The target is a GST N-terminal domain-containing protein from Myxococcota, and the sequence used here may be a single domain of it.

Target sequence: MIIYGASWCGPCHQAAAYLKQRGVPFIEKDIEQDGGAAREMQAKLATAGMRGGSIPVLDVRGKVLVGFDERAVDRALGQAL

Starting minibinder, 68 residues: SSKKKKAKKFLKKLKKKGKKFANFARFLDFDDDFNEAAVIKQIEDAADYKRRKGGKEFVRIYDEAMSQ

Here is the predicted structure of the unmutated complex.
């Protein structure tokens, strides 16, 4: 599971804290400092047919989410029907 | 909205400054109707952060774009 974010992004840090609280292993990637991570994020958005344009971007078991929403994350983790 | 136009100008100016700002400008891309508020907020948050952290060139470009 991957969080694409940046140092200045409060919601990105909130997403990381939430996943840590839930005991979900994840990797944070800084898309401002790491051009490879930025390209990786944009490729996933394009494949998902999403526009992006804000962070965080979450890759939750292959499902791409833009922005941090706990209910959306919970759905992606196990409630996706 | 006029904030959207100014934010687009800011991103365009950042792209012209080359590789130093390329990653920021690359991922914050407007689509007219879907993410305007989110993109504007993130540009504002980034400018506030960089103003505190000494990102003078970023901040100068931001102030110029938003004041025009």
């Amino acid at each position: 599971m991957i969080i694409y974010g940046a140092s200045w992004c409060g919601p990105c840090h909130q997403a990381a804290a939430y996943l840590k609280q839930r005991g979900v292993p994840f990797i944070e990637k800084d898309i401002e400092q790491d051009g490879g991570a930025a390209r990786e994020m944009q490729a996933k958005l394009a494949t998902a047919g999403m526009r992006g344009g804000s962070i965080p971007v979450l890759d939750v078991r292959g499902k791409v989410l833009v922005g941090f929403d706990e209910r959306a994350v919970d759905r992606a983790l196990g409630q996706a029907l | 909205s006029s904030k959207k136009k100014k934010a687009k100008k800011f991103l365009k100016k950042l792209k012209k400054k080359g590789k130093k700002f390329a990653n920021f400008a690359r991922f914050l891309d407007f689509d007219d109707d879907f993410n305007e508020a989110a993109v504007i907020k993130q540009i504002e948050d980034a400018a506030d952060y960089k103003r505190r952290k000494g990102g003078k060139e970023f901040v100068r470009i931001y102030d110029e774009a938003m004041s025009q």

The site on the target includes the aromatic Trp8, the hydrophobic Ile31 and Met41, the acidic Glu32, and a glycine-rich loop running from Arg51 to Ile55. The binder meets it with helices 2 and 3 and the loop between them.

All structures and outcomes here come from computation, not from experiment. Each round makes one or two replacements in the parent, the best binder so far, and these carry forward only where stated.

## Round 1: Arg26 and Lys50

Arg26 to Glu changes a residue that grazes target Arg39 and Gln42, while Lys50 to Gln changes the salt-bridge partner of target Glu32. The variant is predicted to bind worse and cannot be placed reliably. Losing the charge pair may be responsible, but the two effects are not separated.

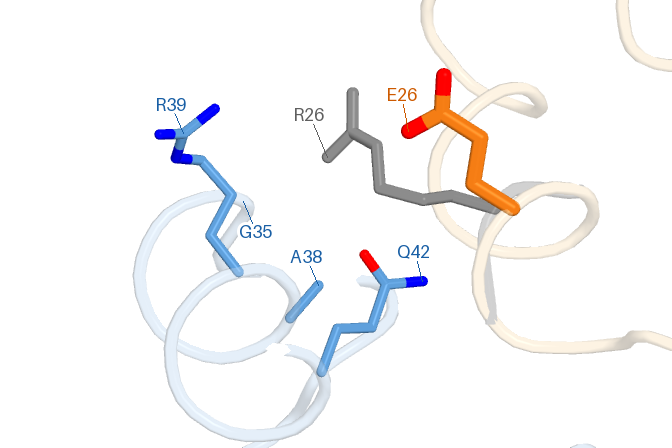
Arg26 to Glu, overlaid on the parent's pose near target Arg39 and Gln42, with the old side chain gray, the new one orange and target residues blue. Here and below, any dashes link polar atoms that lie close in one sampled model; the text goes by what most predictions agree on, which may be fewer bonds.

## Round 2: Asn23

Asn23, which hydrogen-bonds to the backbone of target Glu32, becomes Val. By the model, this design is less likely to bind. Its pose is uncertain, perhaps because valine's side chain cannot make that bond.

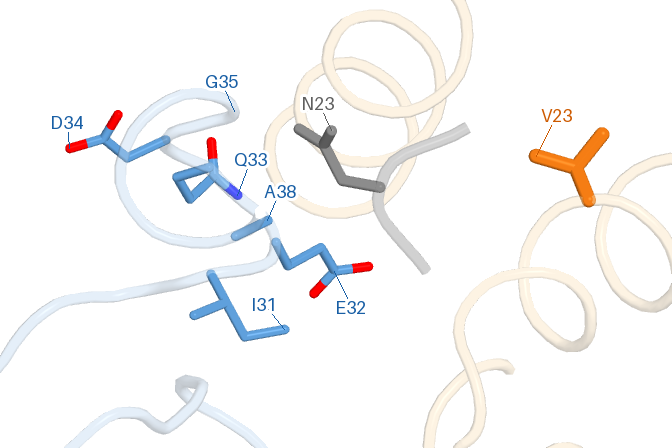
Asn23 to Val, overlaid on the parent's pose near target Ile31 and Glu32.

## Round 3: Phe24

Phe24 to Asn replaces a ring lying against target Trp8 and Glu32. The change is computed to be unfavorable. No dependable pose emerges, and a small polar amide probably covers the tryptophan poorly.

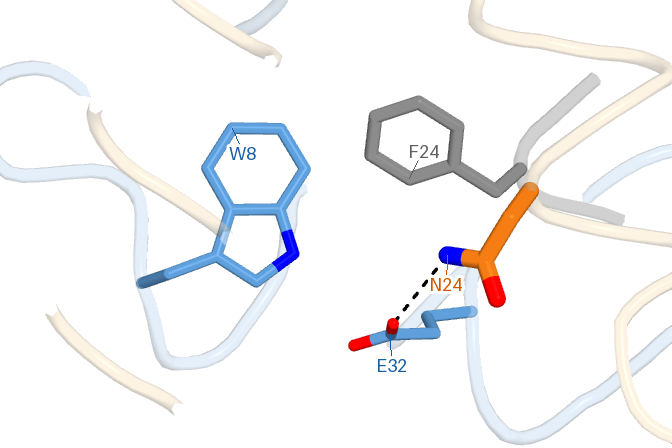
Phe24 to Asn, with target Trp8 and Glu32.

## Round 4: Phe27 and Leu28

Phe27 to Tyr comes with Leu28 to Phe. Phe27 rests against target Trp8, Ile31, Met41 and Ile55, whereas Leu28 only brushes Gly53 and Ser54. The pair is predicted to bind more tightly, and this design becomes the parent.

Tyr27 hydrogen-bonds to the backbone of target Gly53 and Ser54 and contacts Met41, Gln42, Leu45 and the stretch from Gly52 to Ile55. Phe28 meets target Trp8, Gly53 and Ile55. The rings seem to divide the work, one offering a hydroxyl to exposed backbone and the other covering hydrophobic surface, though neither can be credited alone.

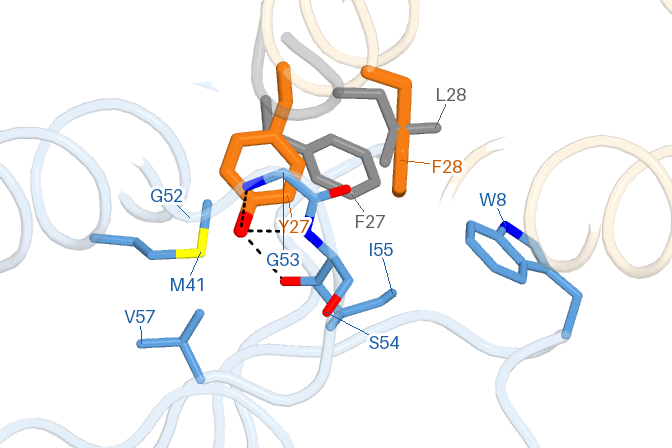
Phe27 to Tyr and Leu28 to Phe, with target Trp8, Met41 and Gly52 through Ile55.

## Round 5: Gln42 and Tyr49

The replacements are Gln42 to Arg and Tyr49 to Phe. Gln42 touches target Trp8, Ser54 and Ile55 and hydrogen-bonds to the Ile55 backbone, while Tyr49 lies against target Ser7 and Trp8. Predicted binding is far weaker, with no settled pose. Arginine may be too long to keep the backbone bond, although the lost hydroxyl could also matter.

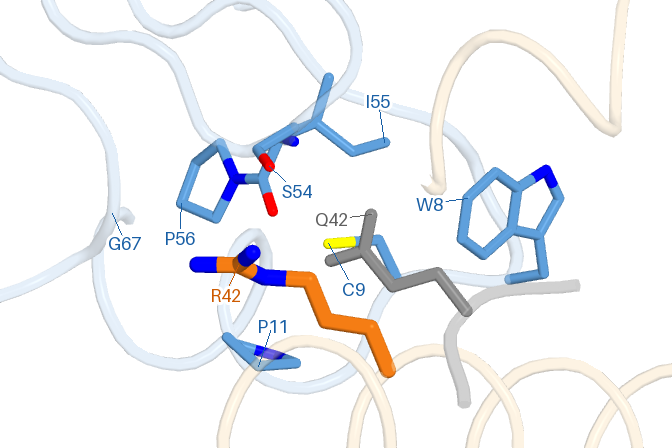
Gln42 to Arg, with target Trp8, Ser54 and Ile55.

## Round 6: Phe34 and Tyr49

Phe34 to Trp enlarges a ring touching target Arg51 and Gly53, and Tyr49 to Arg removes one beside target Ser7 and Trp8. The model finds binding less likely and leaves the placement unclear. Either crowding at the loop or lost aromatic contact could explain this.

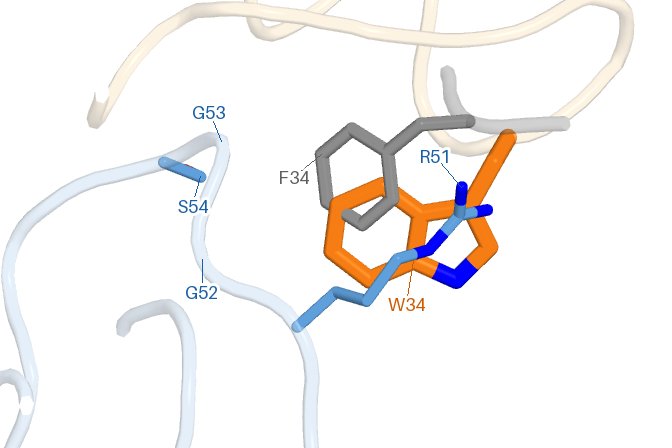
Phe34 to Trp, with target Arg51 through Ser54.

## Round 7: Asn23 and Phe28

Asn23 to Gln lengthens the amide bonded to the target's Glu32 backbone. Phe28 to Leu takes away the ring contacting target Trp8, Gly53 and Ile55. Together they are computed to be unfavorable, and the pose is unresolved. This fits a useful role for Phe28 without isolating it.

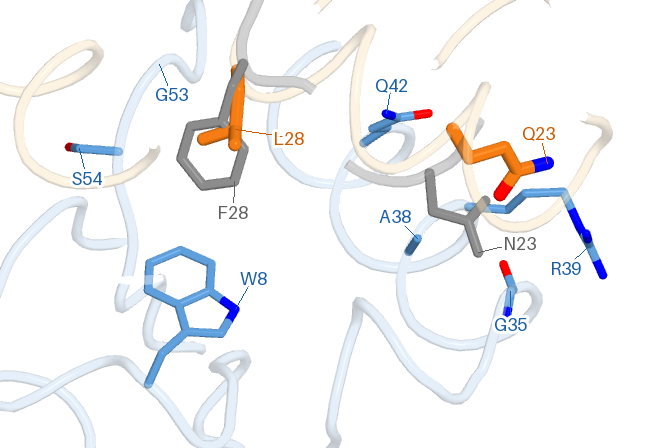
Asn23 to Gln and Phe28 to Leu, with target Trp8, Ala38, Gly53 and Ser54.

## Round 8: Phe28 and Asp31

Phe28 to His alters the same ring, and Asp31 to Gln neutralizes the salt-bridge partner of target Arg51. The design is predicted to bind more weakly. Its contacts are uncertain, but a more polar ring and a missing charge are both plausible costs.

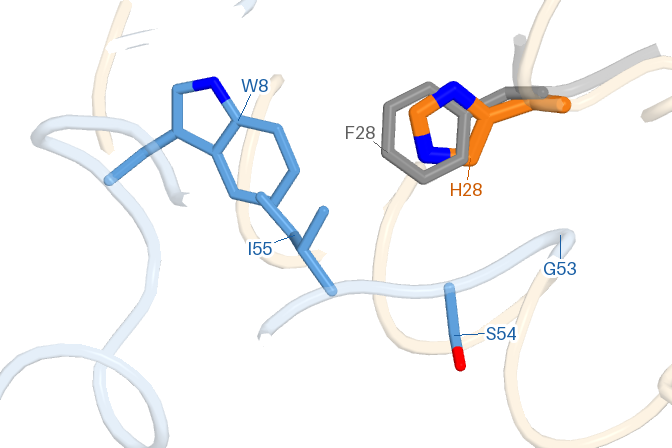
Phe28 to His, with target Trp8, Gly53 and Ile55.

## Round 9: Lys50

Lys50 to Tyr replaces the lysine paired with target Glu32. The model predicts worse binding. Tyr50 hydrogen-bonds to Glu32 and reaches target Trp8, but binder Asn23 loses its hold on Glu32, and Tyr27 leaves target Gly52. The new contacts apparently do not repay these losses and that of the salt bridge.

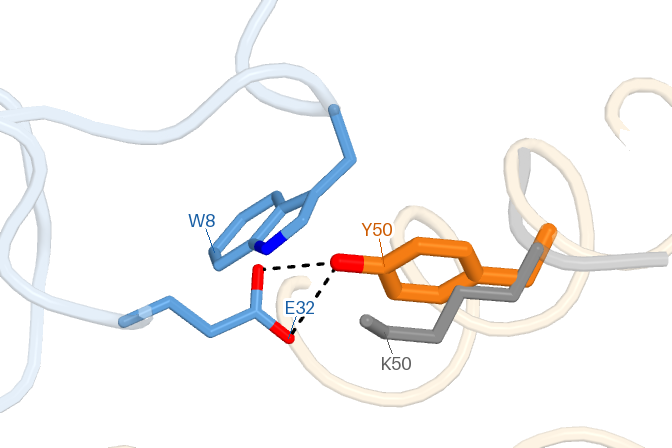
Lys50 to Tyr, with target Trp8 and Glu32.

## Round 10: Phe28

Phe28 to Tyr adds a hydroxyl to the ring against target Trp8, Gly53 and Ile55. This is computed to be unfavorable and yields no trustworthy pose. The largely nonpolar spot may lack room or a partner for the hydroxyl.

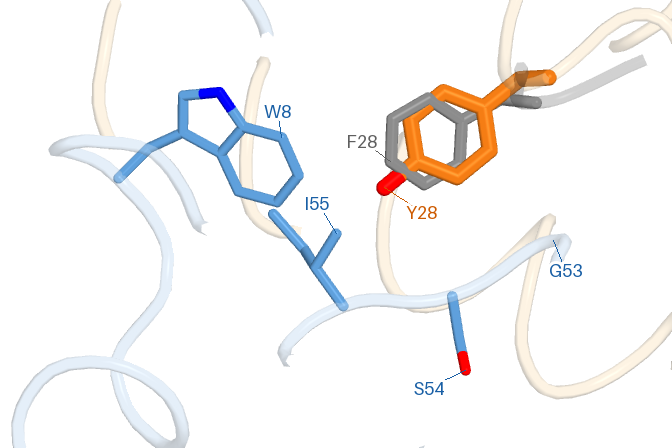
Phe28 to Tyr, with target Trp8, Gly53 and Ile55.

## Round 11: Phe34 and Lys50

Phe34 to Val shrinks the side chain on target Arg51 and Gly53, while Lys50 to Arg keeps a positive charge opposite target Glu32. Binding is predicted to weaken. Val34 only skims the target loop, Arg50 retains the salt bridge, and binder Phe24 gains contact with Glu32. These contacts do not reveal which replacement is costly.

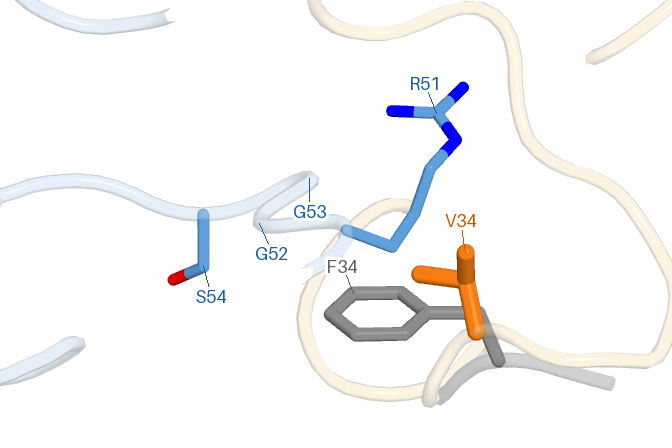
Phe34 to Val, with target Arg51 through Ser54.

## Round 12: Gln42

Gln42 to Met removes the amide that bonds to the target's Ile55 backbone beside Trp8 and Ser54. By the model, the variant is far less likely to bind, and it has no reliable placement. Since methionine is similar in size, the lost hydrogen bond is the likely cause.

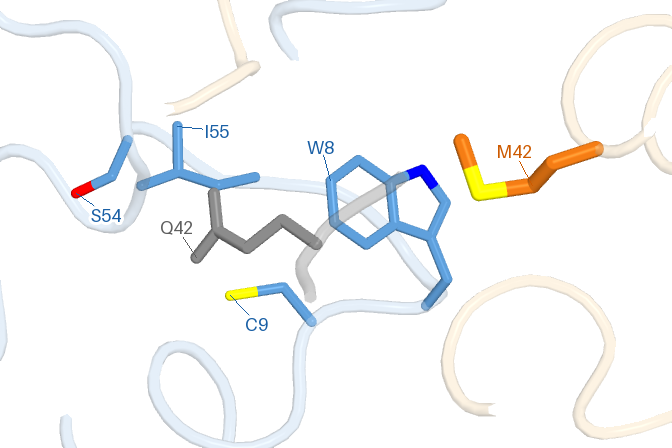
Gln42 to Met, overlaid on the parent's pose near target Trp8, Ser54 and Ile55.

## Round 13: Asp45

Asp45 to Asn neutralizes a residue in faint contact with target Trp8. It is predicted to bind worse. Asn45 stays just as marginal and binder Gln42 gains a hydrogen bond to target Ser54, so the contacts do not explain the result.

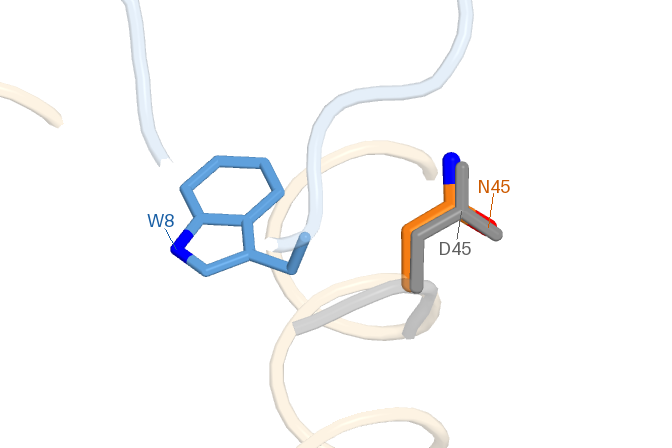
Asp45 to Asn, with target Trp8.

## Round 14: Tyr27

Tyr27 to Asp replaces the ring spanning target Met41, Gln42, Leu45 and the glycine-rich loop. Weaker binding is predicted, with the pose in doubt. Aspartate is probably too short to bridge these surfaces and too polar for the hydrophobic part.

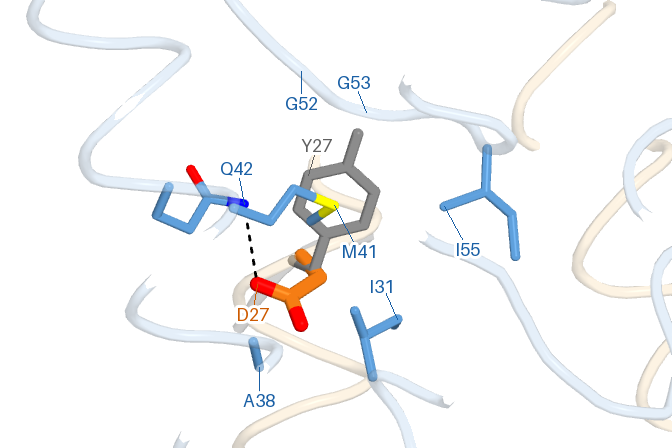
Tyr27 to Asp, with target Met41, Gln42, Gly53 and Ile55.

## Round 15: Phe34 and Gln42

Phe34 to Ala removes the ring on target Arg51 and Gly53, and Gln42 to Asn shortens the amide bonded to target Ile55. The combination is computed to be favorable, and both carry forward.

Ala34 makes no lasting contact, while Asn42 keeps the backbone bond and still touches target Trp8, Ser54 and Ile55. Binder Phe28 gains target Ile31 and Ser54, and Asp31 settles against target Arg51. Binder Asn23 lets go of target Glu32, as Tyr27 does of Ile55. The smaller side chains may let the binder reseat, though their separate contributions are unknown.

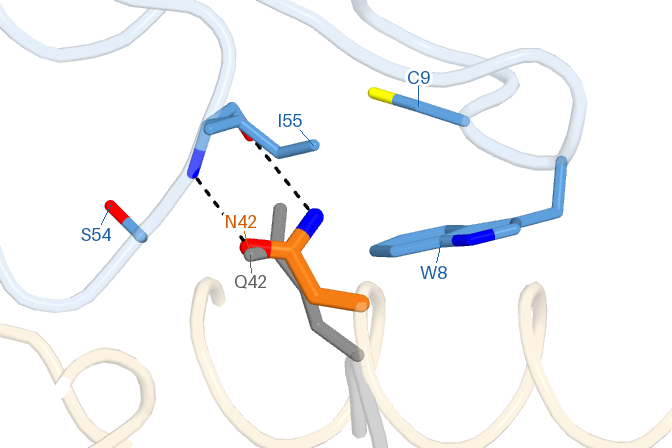
Gln42 to Asn, with target Trp8, Ser54 and Ile55.

## Round 16: Ala38

Ala38 to Leu enlarges a helix 3 residue that scarcely reaches target Ser54. The design is predicted to bind far more tightly and becomes the parent.

Leu38 lies against target Pro11 and Ser54, and binder Asp29 gains a backbone-to-backbone hydrogen bond with target Gly53. Phe28 gives up target Ile31, and Asn42 gives up Trp8. Leucine likely fills vacant space beside the nonpolar proline ring, which may also steady the neighboring loops.

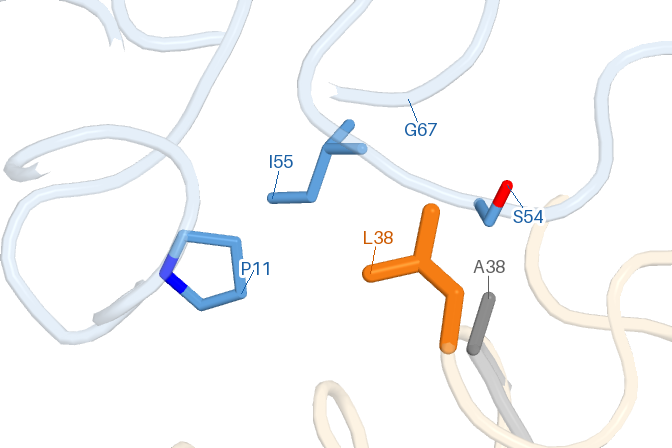
Ala38 to Leu, with target Pro11, Ser54, Ile55 and Gly67.

## Round 17: Ala37

Ala37 to Asp adds charge at a position with no persistent target contact. Predicted binding is about the same, and the parent stays. Asp37 also makes no lasting contact, presumably because it faces solvent.

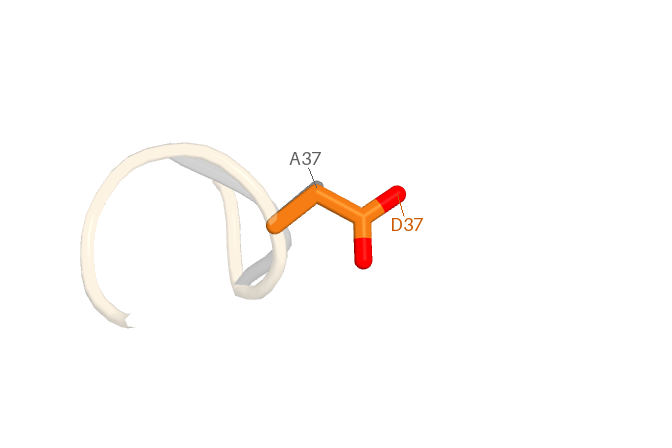
Ala37 to Asp, with no target residue near enough to draw.

## Round 18: Asp29 and Tyr49

Asp29 to Leu changes the loop residue whose backbone bonds to target Gly53, and Tyr49 to Ile removes a ring from target Trp8. The variant is predicted to bind far worse and cannot be positioned with confidence. An altered loop shape, poorer cover of the tryptophan, or both may be responsible.

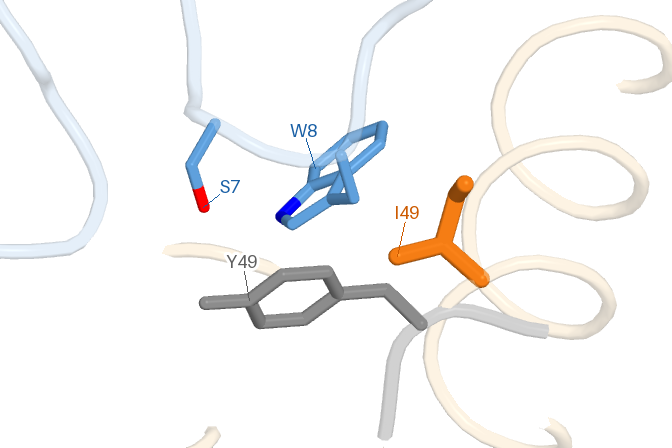
Tyr49 to Ile, with target Ser7 and Trp8.

## Round 19: Lys17 and Lys50

Lys17 to Gln affects a helix 1 residue without stable target contact, and Lys50 to Tyr replaces the salt-bridge partner of target Glu32. The model sees essentially no change, so neither is kept. Tyr50 hydrogen-bonds to Glu32, and binder Leu38 gains target Ile55. Unlike in round 9, Asn23 has no bond left to lose, which may explain the tolerance, though Gln17 could contribute.

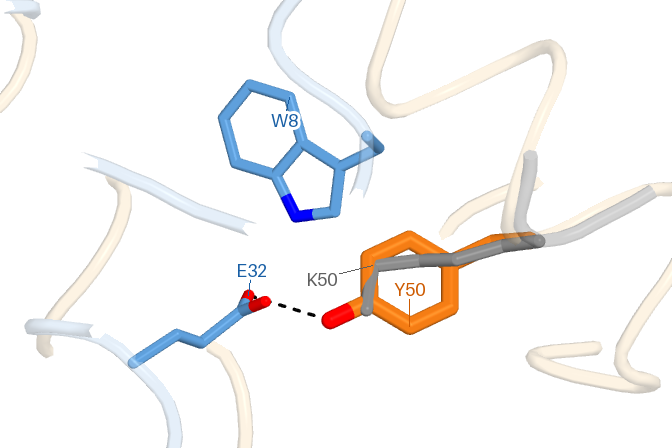
Lys50 to Tyr, with target Trp8 and Glu32.

## What the predictions favor

The best design comes from round 16 and carries Phe27 to Tyr, Leu28 to Phe, Phe34 to Ala, Ala38 to Leu and Gln42 to Asn. It is predicted to bind far better than the start, with a confidently modelled interface.

Final sequence: SSKKKKAKKFLKKLKKKGKKFANFARYFDFDDDANEALVIKNIEDAADYKRRKGGKEFVRIYDEAMSQ

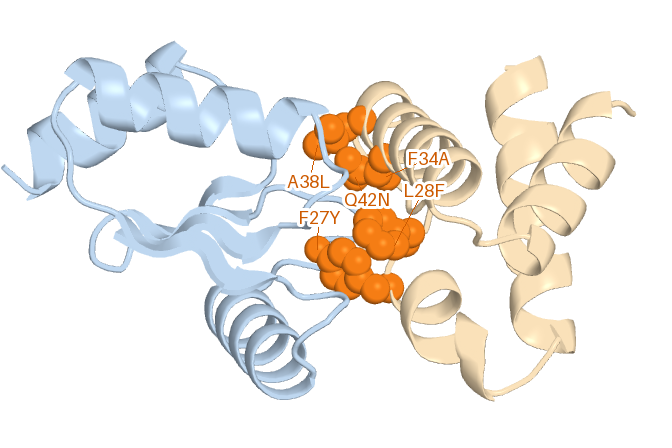
The final complex, with the target pale blue, the binder pale orange and side chains that differ from the start as orange spheres.

The predictions favor a binder that surrounds target Trp8 and hydrogen-bonds to the backbone of the glycine-rich loop. Binder Phe24, Phe28 and Tyr49 cover the tryptophan, helped by Asp45 and Ala46. The loop is held by a tyrosine at binder position 27, the backbone of Asp29 and an amide at 42. Leucine at 38 extends the hydrophobic contact to target Pro11, which binder Lys41 also touches.

At the edges, Lys50 pairs with target Glu32, Asp31 rests against target Arg51, and Asp45 bonds to the target's Gly10 backbone. Binder position 34 needs no ring in the final setting, and 37 tolerates aspartate.

The predictions argue most clearly against losing the amide at 42. They also disfavor small polar residues at 24 or 27, a hydroxyl on the ring at 28 and asparagine at 45. Replacing Tyr49 or Asp29 looks risky too, although that evidence comes only from paired replacements.